Scientist: The target is a ferritin from an unclassified Candidatus Omnitrophota bacterium, and the binder is a nanobody. The site mixes greasy patches with small polar side chains, and both acids and lysines sit close by. How does a binder bury grease there without stranding charge?

Colleague: It has to match each patch separately. Structures and outcomes alike here are computed, taken from a model's own judgement of the interface, and nothing is measured. Whether any of these designs really binds is unknown.

Scientist: These are the two chains, each numbered sequentially from its first residue.

Target, ferritin: MLSKKIEKALNVQITSENSSAHYYLAMASWCDVNGLPGAARFLYSHAEQERTHMTKLFHYINGTGGHAVVNSFKAPPAIFKSIEQIFKLVYENEKEITGQINDLVDLCLSEKDHSTFNFLQWYVAEQHEEEKLFRDVLDLIKRTGTDGRGLYFIDKEIGSLSSKVATA

Starting nanobody: EVQLVESGGGLVQTGGSLRLSCTASGSSIVLIDIGWYRQVPGTQYELVAGITLLDDIKYEDSVKGRFTISRDNAKNTLYLQMNSLKPEDTGMYYCAGERMGYLPKSWGQGTQVTVSS

Predicted starting complex, target first:
Amino acid sequence: MLSKKIEKALNVQITSENSSAHYYLAMASWCDVNGLPGAARFLYSHAEQERTHMTKLFHYINGTGGHAVVNSFKAPPAIFKSIEQIFKLVYENEKEITGQINDLVDLCLSEKDHSTFNFLQWYVAEQHEEEKLFRDVLDLIKRTGTDGRGLYFIDKEIGSLSSKVATA
Amino acid sequence: EVQLVESGGGLVQTGGSLRLSCTASGSSIVLIDIGWYRQVPGTQYELVAGITLLDDIKYEDSVKGRFTISRDNAKNTLYLQMNSLKPEDTGMYYCAGERMGYLPKSWGQGTQVTVSS
């Protein structure tokens, strides 16, 4: 069912999604204790979404004749510099995840694995929405600035975005 | 996978300067804890200067004030400006980094720095 090459690549993706989930959780925690409850709420929700992306892969592999594996990853930092740095890192990471998903799609096509290709289209669509979301957040931060009232406004606006996050 | 390519090494007189470059591909340098290492003959690599994805910078004591690490995110490139070079700075310099803690550290091929008397 799954080729060894595709199974291995999907297992690497599990670790990428799991690591991302933990990074976003660490960022949420930092925001929470640093007076940024809107950003915290948004990032807690997004960390949970990344975990769901990981488990979706997990079940697919096990349901398709493979063996999903839980691998280790390094603990994220506990302390961050600013909300702007956080969202720059999130956006860059989401762009790289998009690249990883696209590489998996290309691998599936080259291996003629149409079942896995079809499964991954959910991720392709999800990444398109995630890149737009985080690009918009960075644009908001850039336009507003993070001094005093700007930071308060940004935090409120980011917090309002948590209700718009699509999830499976 | 992160690929790292160094350049800028060479022969220079004591007191001279060199600028090393390390260009990353396969990942954005902003997501990488990355640094410059030099090899102690017959032993392990030692960190010369490093910068984390949070922009925290660390220098080996012997190079503080003489070397400056920086990166240009738009060019996906890490730099090491080496000033006031001494013969003991001679060695193979490597760029190495790891992406957000889940991939093994990637190493470049190295660039030779030779400081003559």
């Amino acid at each position: 069912m799954l080729s060894k090459k595709i199974e291995k690549a999907l297992n690497v993706q599990i670790t990428s999604e799991n690591s991302s989930a933990h990074y976003y959780l660490a960022m949420a925690s930092w925001c929470d204790v640093n007076g940024l409850p809107g950003a915290a709420r948004f990032l807690y929700s997004h960390a949970e979404q990344e975990r769901t992306h990981m488990t979706k892969l997990f079940h697919y592999i096990n349901g398709t004749g493979g063996h999903a594996v839980v691998n280790s990853f390094k603990a994220p930092p506990a302390i961050f510099k600013s909300i702007e740095q956080i969202f720059k890192l999130v956006y860059e990471n989401e762009k790289e995840i998009t690249g990883q998903i696209n590489d998996l799609v290309d691998l599936c096509l080259s291996e003629k694995d149409h079942s896995t290709f079809n499964f991954l289209q959910w991720y392709v669509a999800e990444q398109h929405e995630e890149e737009k979301l985080f690009r918009d957040v960075l644009d908001l931060i850039k336009r507003t600035g993070t001094d005093g009232r700007g930071l308060y406004f940004i935090d409120k606006e980011i917090g309002s975005l948590s209700s718009k996050v699509a999830t499976a | 996978e992160v690929q790292l390519v160094e350049s800028g090494g060479g022969l220079v007189q004591t007191g001279g300067s060199l600028r090393l470059s390390c260009t990353a591909s396969g990942s954005s340098i902003v997501l990488i804890d990355i640094g410059w290492y030099r090899q102690v003959p017959g032993t392990q690599y030692e960190l010369v200067a490093g910068i984390t994805l949070l922009d925290d910078i660390k220098y080996e004591d012997s190079v503080k004030g003489r070397f400056t690490i920086s990166r240009d995110n738009a060019k996906n490139t890490l730099y090491l400006q080496m000033n006031s070079l001494k013969p003991e700075d001679t060695g193979m310099y490597y760029c190495a980094g790891e992406r957000m803690g889940y991939l093994p550290k990637s190493w470049g091929q190295g660039t030779q720095v030779t400081v003559s008397s």

Colleague: In the starting model, CDR1 lies along a target helix, with Leu31 against the target's Leu89, Glu92, Asn93 and Glu96. In CDR2, Leu53 meets the target's Leu89, Leu54 meets its Pro77 and Phe80, and Asp56 pairs with its Lys81. In CDR3, Glu98 pairs with the target's Lys74 and Arg99 with its Glu96, while Tyr102 lies over its Thr15, Ser16, Ser19 and Phe73. This design is the first baseline.

Scientist: Begin with S27F. Ser27, in CDR1, hydrogen-bonds to the target's Glu96. What does an aromatic ring do there?

Colleague: It brings a large predicted loss, so the baseline stays. Ser27 is small and polar beside an acid. With Phe27 the model finds no pose it trusts, so there are no new contacts to read. Phe can't replace the serine's hydrogen bond, which probably contributes.

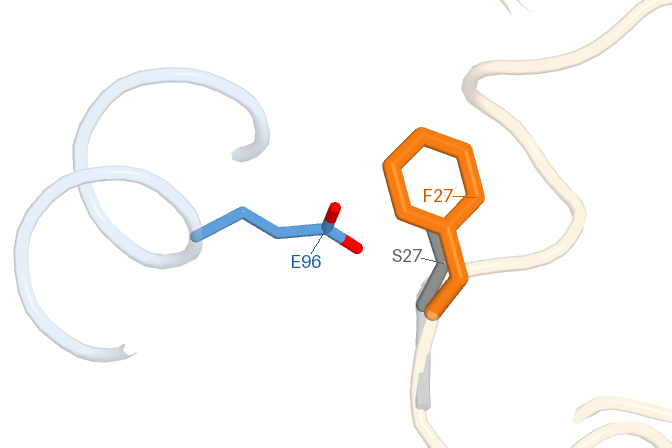
S27F laid onto the earlier design's pose, with the old side chain in gray, the new one in orange and the target's Glu96 in blue. Dashes in these pictures mark polar contacts in a single prediction; the text counts only contacts that most of the models share.

Scientist: Next is L54T, in CDR2. Leu54 rests on the target's Pro77 and Phe80, and its backbone bonds to Lys81. Can a smaller, partly polar residue hold that spot?

Colleague: The variant ranks higher than the baseline and replaces it. Thr54 still touches the target's Pro77 and Phe80, and its backbone now hydrogen-bonds to Gln85 as well as Lys81. In CDR3, the backbone of Met100 picks up a bond to the target's Tyr23. Threonine's methyl group may supply enough grease here, with less bulk than leucine.

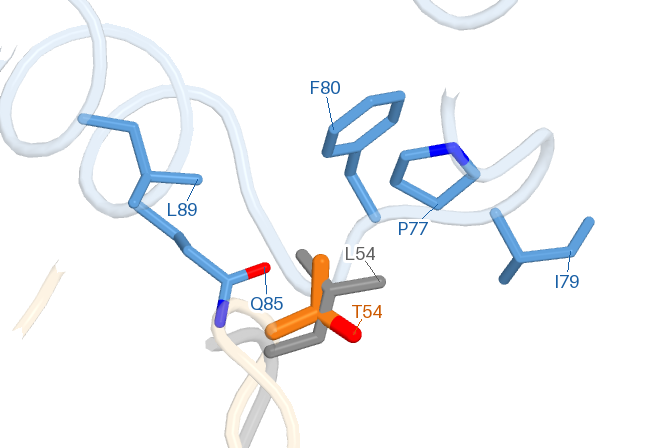
Close-up of L54T beside the target's Pro77, Ile79, Phe80, Gln85 and Leu89.

Scientist: Its neighbour is Leu53, which packs on the target's Tyr23 and Leu89. What about L53N?

Colleague: That variant scores far below the baseline, which is kept. Asn53 makes only faint contact with the target's Tyr23, Pro77 and Leu89. Elsewhere, the backbone bonds from Ser28 to Glu96 and from Met100 to Tyr23 disappear, as does Met100's packing on Asn93. A polar amide is probably a poor partner for a leucine.

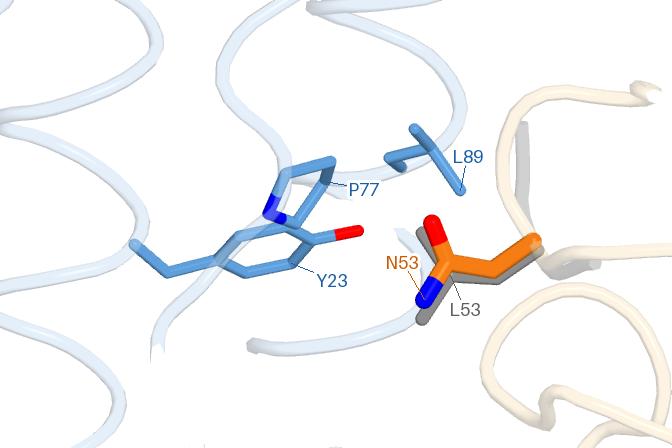
Close-up of L53N with the target's Tyr23, Pro77 and Leu89.

Scientist: Back in CDR1, Leu31 lies across the target's Leu89, Glu92, Asn93 and Glu96. L31F keeps the site greasy but makes it larger and flat.

Colleague: L31F is predicted to destabilize the complex badly, and the baseline is unchanged. No dependable pose emerges, so the fate of Leu31's contacts can't be read. Since Phe is also hydrophobic, its size or shape is the likelier problem.

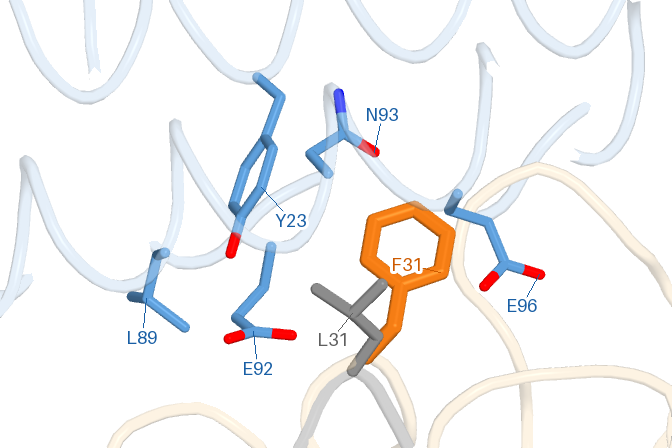
Close-up of L31F with the target's Tyr23, Leu89, Glu92, Asn93 and Glu96.

Scientist: Ser27 again, this time as S27R. The target's Glu96 is an acid, so a positive charge sounds plausible.

Colleague: Even so, the predicted loss is large, and the edit is dropped. The model gives no trustworthy placement for Arg27. The binder's Arg99 already forms a salt bridge with Glu96, so a second positive charge may add little, and arginine is far bulkier than serine.

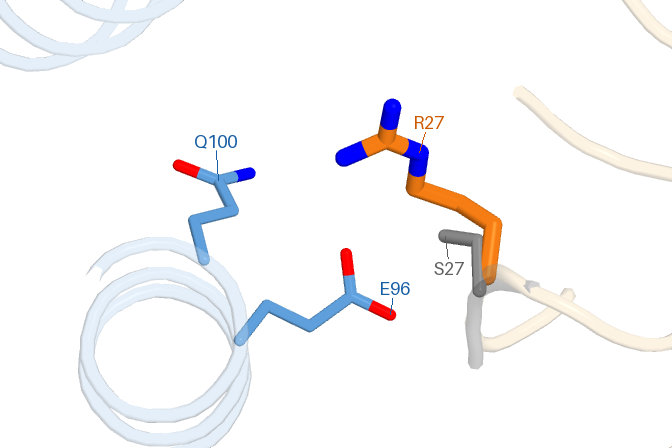
S27R laid onto the earlier design's pose, near the target's Glu96 and Gln100.

Scientist: Take L53Y. Tyrosine would offer a broad ring and a hydroxyl to the target's Tyr23 and Leu89.

Colleague: It ranks far lower than the baseline, which stands. Leu53's packing is replaced by nothing readable, because the pose is unreliable. Together with L53N, this suggests that neither a polar side chain nor a much larger one suits the position.

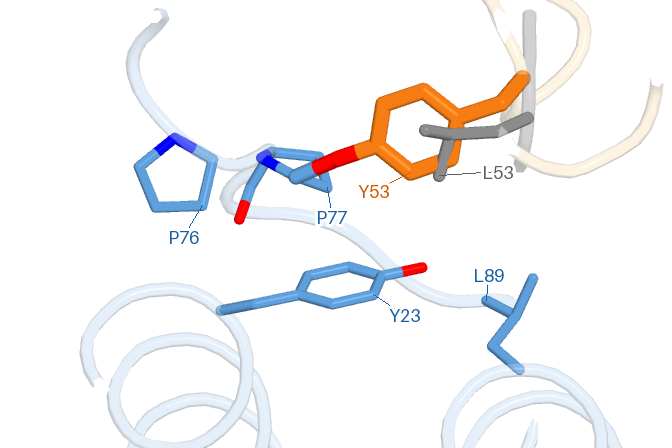
Close-up of L53Y with the target's Tyr23, Pro76, Pro77 and Leu89.

Scientist: Now S28G, in CDR1. Ser28 bonds to the target's Glu96 through its backbone, which glycine also has. Does the side chain matter?

Colleague: Apparently it does, as the predicted loss is large and Ser28 stays. Gly28 keeps the backbone bond to Glu96 and even adds one to Glu92. But three backbone bonds vanish elsewhere: Thr54 to Lys81, Met100 to Tyr23 and Gly101 to Lys74. Glycine is more flexible than serine, which may loosen the loop.

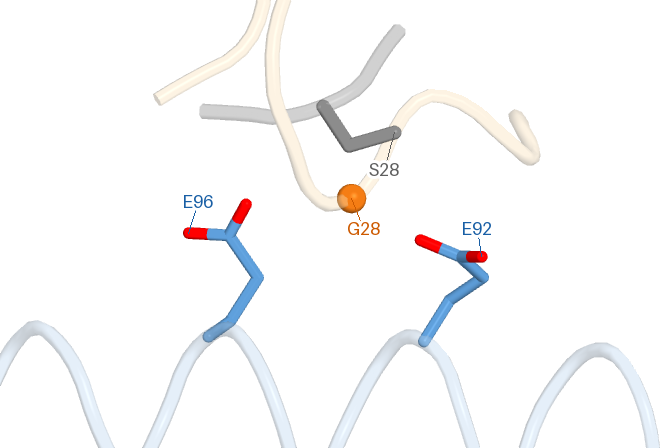
Close-up of S28G with the target's Glu92 and Glu96.

Scientist: With L31Q, the side chain stays long but turns polar, facing the target's Glu92, Asn93 and Glu96 as well as Leu89.

Colleague: This variant scores far below the baseline, so Leu31 remains. Gln31 packs only on the target's Glu92, giving up Leu89, Asn93 and Glu96. The backbone bonds from Ser28 to Glu96, Met100 to Tyr23 and Gly101 to Lys74 go too. Despite the polar neighbours, the position seems to need grease.

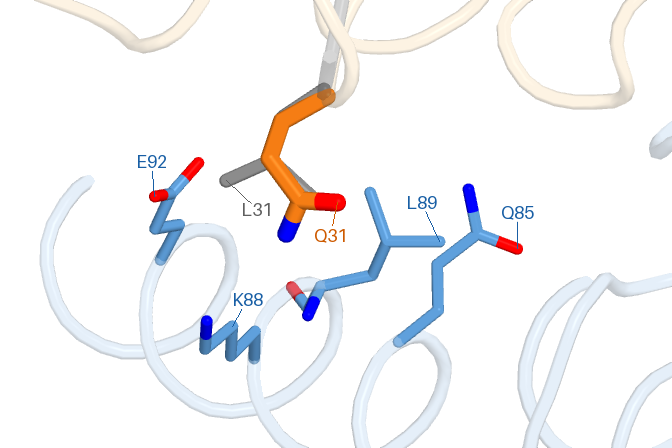
Close-up of L31Q, with the old binder laid onto the new pose, beside the target's Gln85, Lys88, Leu89 and Glu92.

Scientist: And L31Y, which pairs a ring with a polar tip?

Colleague: Another large predicted loss, and no change to the baseline. As with Phe31, the model commits to no pose, so Leu31's four contacts have no readable replacement. The two aromatic edits fail alike, which again points towards size or shape.

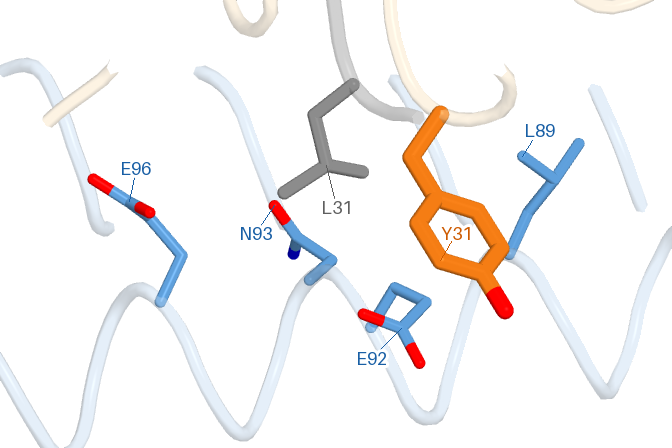
Close-up of L31Y with the target's Leu89, Glu92, Asn93 and Glu96.

Scientist: Over to CDR3, where Gly101 and the target's Lys74 hydrogen-bond backbone to backbone. G101E would place an acid near that lysine.

Colleague: G101E is predicted to destabilize the complex strongly, and Gly101 is retained. No believable pose comes back. The opposite charge doesn't rescue it: the binder's Glu98 already pairs with Lys74, and a long side chain may not fit where glycine had none.

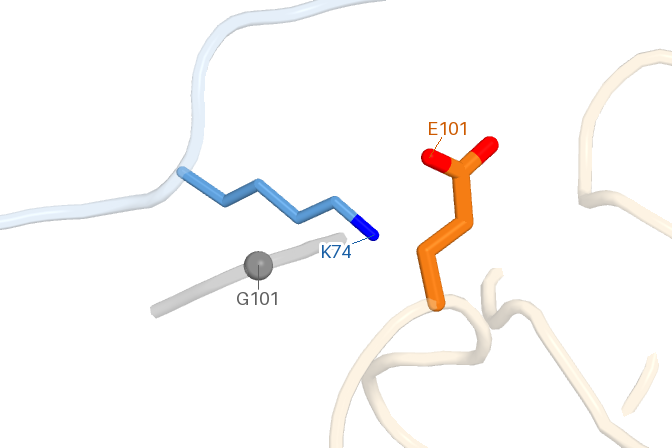
G101E laid onto the earlier design's pose, near the target's Lys74.

Scientist: D55T is in CDR2. Asp55 only grazes the target's Lys81 and Gln85. Does removing its charge cost anything?

Colleague: No, there is a predicted gain, and D55T joins L54T in the new baseline. The contacts don't explain it. Thr55 grazes the same two residues, while Thr54 loses its backbone bond to Lys81 and Arg99 its packing on Glu96. The nearby Asp56 still offers Lys81 an acid.

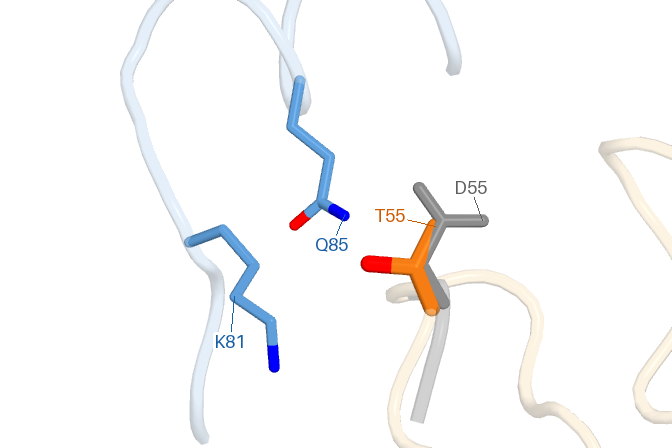
Close-up of D55T with the target's Lys81 and Gln85.

Scientist: Leu53 now packs on the target's Leu89. L53F adds a ring without adding a polar group.

Colleague: It ranks far lower, and the baseline holds. Once more there is no pose worth reading. Phe53 is as greasy as leucine, so lack of grease can't be the fault. The bulk of the ring is the simpler suspect, as it was for Tyr53.

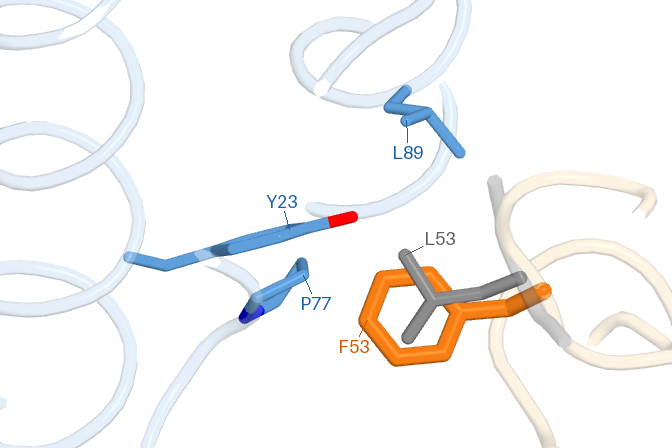
Close-up of L53F with the target's Tyr23, Pro77 and Leu89.

Scientist: Consider Y102T, in CDR3. Tyr102 packs on the target's Thr15 and Ser16 and hydrogen-bonds to Gln100. Threonine would surrender most of that.

Colleague: It does, yet the variant scores above the baseline and becomes the new one. Thr102 only skims the target's Thr15, Ser19 and Phe73. In exchange, Ser28 now packs on Glu92 and Leu53 on Tyr23. The target's surface here is mostly small and polar, so a big ring may have been a poor match, though the lost contacts alone would suggest the opposite result.

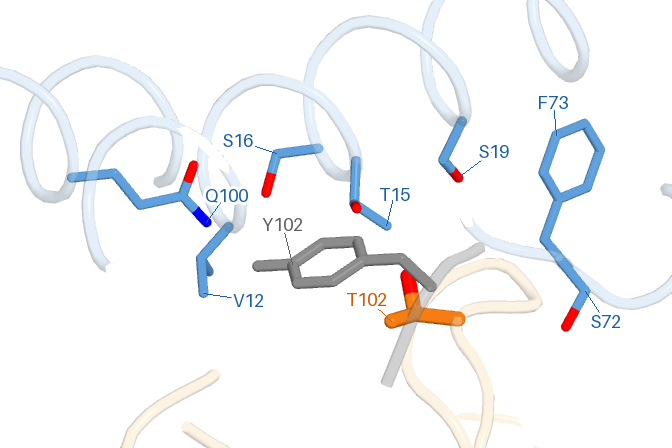
Close-up of Y102T with the target's Val12, Thr15, Ser16, Ser19, Ser72, Phe73 and Gln100.

Scientist: Return to Leu31, now against the target's Glu92, Asn93 and Glu96. L31M is greasy, but slender and flexible.

Colleague: It ranks level with the baseline, so Leu31 is kept. Met31 packs on the target's Leu89, Glu92 and Asn93, trading Glu96 for Leu89. Arg99 regains its packing on Glu96, while Val30 loses its own on Glu92. Both residues are hydrophobic and unringed, which may be why they are interchangeable here.

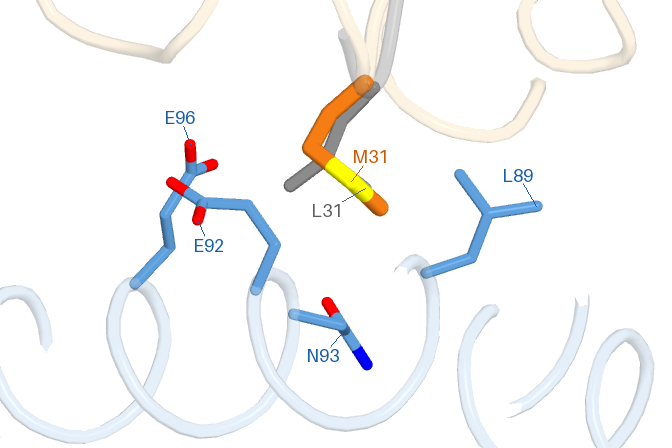
Close-up of L31M with the target's Leu89, Glu92, Asn93 and Glu96.

Scientist: L103T is next to the edited position 102. Leu103 packs on the target's Phe73.

Colleague: There is a predicted loss, though not among the largest, and Leu103 stays. Thr103 leaves Phe73 and packs on the target's Lys74 instead. Swapping a greasy partner for a charged one, with a smaller side chain, probably buries less hydrophobic surface.

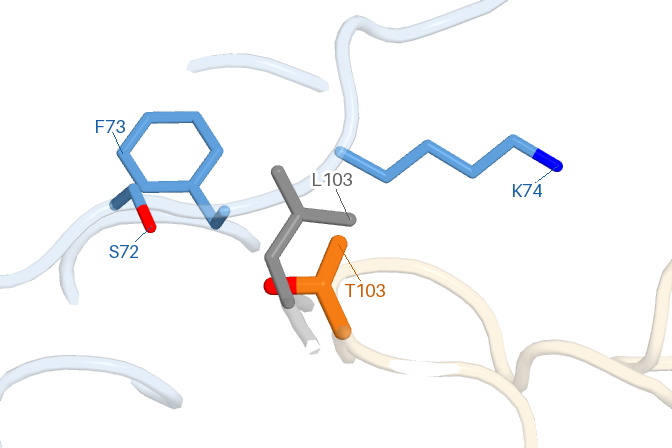
Close-up of L103T with the target's Ser72, Phe73 and Lys74.

Scientist: Then L103Y, which could set a ring against the ring of Phe73.

Colleague: It scores below the baseline too, by a moderate margin, and isn't adopted. Tyr103 misses Phe73 and merely brushes the target's Ser72. Leu31 gains packing on Leu89, but Ser28 loses its own on Glu92. As with Thr103, the contact with Phe73 is gone, which is the likeliest reason.

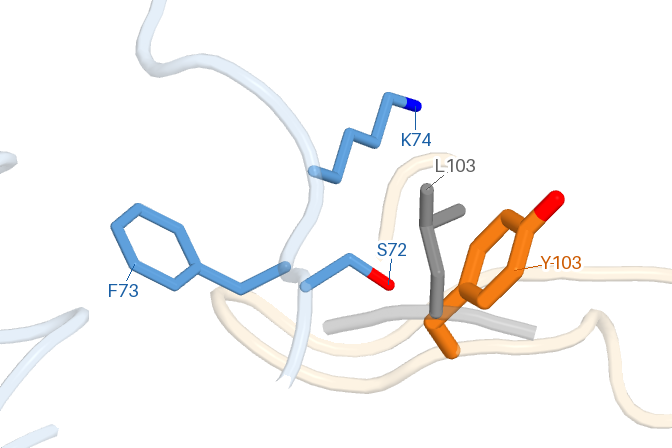
Close-up of L103Y with the target's Ser72, Phe73 and Lys74.

Scientist: L53H offers a smaller ring that can also hydrogen-bond, with the target's Tyr23 right there.

Colleague: The predicted loss is large, and Leu53 remains. Locally His53 looks good: it bonds to Tyr23 and packs on Tyr23, Pro77 and Leu89. Leu103 also gains Lys74. But Thr54 loses Pro77, and two backbone bonds break, Met100 to Ser19 and Gly101 to Tyr23. Putting a polar ring against Leu89 may carry a cost that these local contacts don't repay.

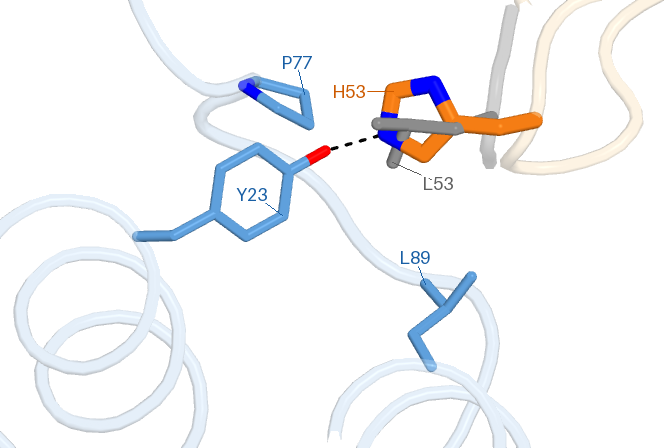
Close-up of L53H with the target's Tyr23, Pro77 and Leu89.

Scientist: Finally S27K, a slimmer positive charge than arginine, aimed at the target's Glu96.

Colleague: It is predicted to destabilize the complex severely, so the baseline keeps Ser27. Again the model offers no credible pose. Phe, Arg and Lys differ in charge and polarity but are all much larger than serine, so size is the reason that fits all three.

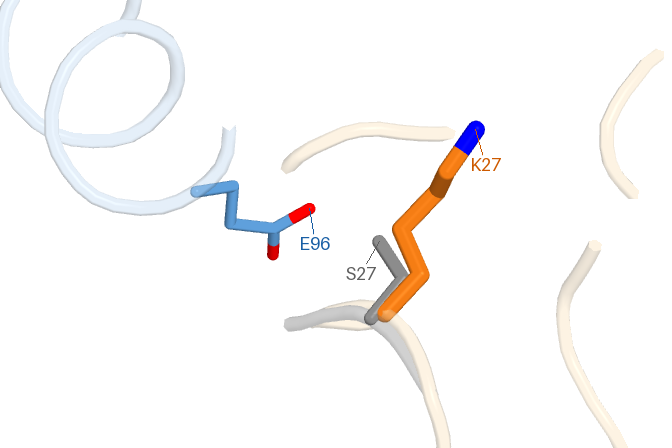
S27K laid onto the earlier design's pose, near the target's Glu96.

Scientist: So which design ends up on top?

Colleague: The baseline after Y102T, carrying L54T, D55T and Y102T. It is predicted to be far better than the start, and each edit brought a gain when added singly to the design before it.

Best design: EVQLVESGGGLVQTGGSLRLSCTASGSSIVLIDIGWYRQVPGTQYELVAGITLTTDIKYEDSVKGRFTISRDNAKNTLYLQMNSLKPEDTGMYYCAGERMGTLPKSWGQGTQVTVSS

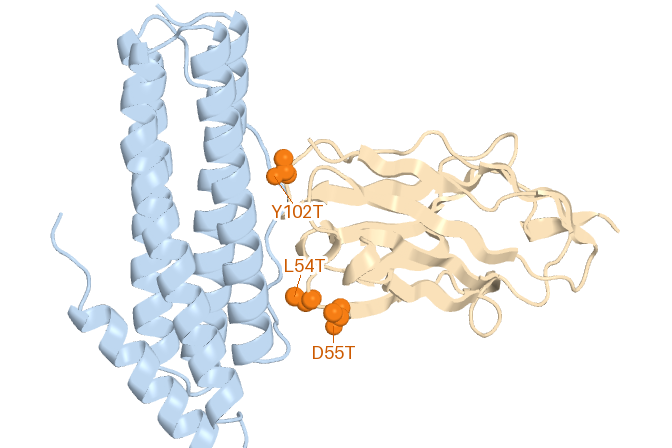
The whole final complex, with the target in pale blue, the binder in pale orange and the side chains that differ from the start as orange spheres.

Scientist: What does this target want from a binder, then?

Colleague: The predictions favor compact grease at a few points. Position 53, against the target's Tyr23 and Leu89, favors leucine over Asn, His, Phe or Tyr. Position 31, along Leu89, Glu92, Asn93 and Glu96, accepts Leu or Met, but not Gln or an aromatic ring. Position 103 favors leucine on Phe73 over Thr or Tyr.

Scientist: And the rest?

Colleague: Position 27 wants to stay a small serine beside Glu96. Ser28 is favored over glycine, and Gly101 over glutamate. Threonine is favored over the original residue at 54, 55 and 102, though the reason at 55 is unclear and no other replacement was tried at any of the three. The final model also keeps salt bridges from the binder's Asp56 to Lys81, Glu98 to Lys74 and Arg99 to Glu96. They look worth preserving, but no edit tests them.

Scientist: What should a designer avoid?

Colleague: Adding bulk at 27, 31, 53 or 101, and adding charge just because an opposite charge is near. Counting contacts can mislead as well: His53 gains some and falls far behind, while Thr102 gives some up and moves ahead.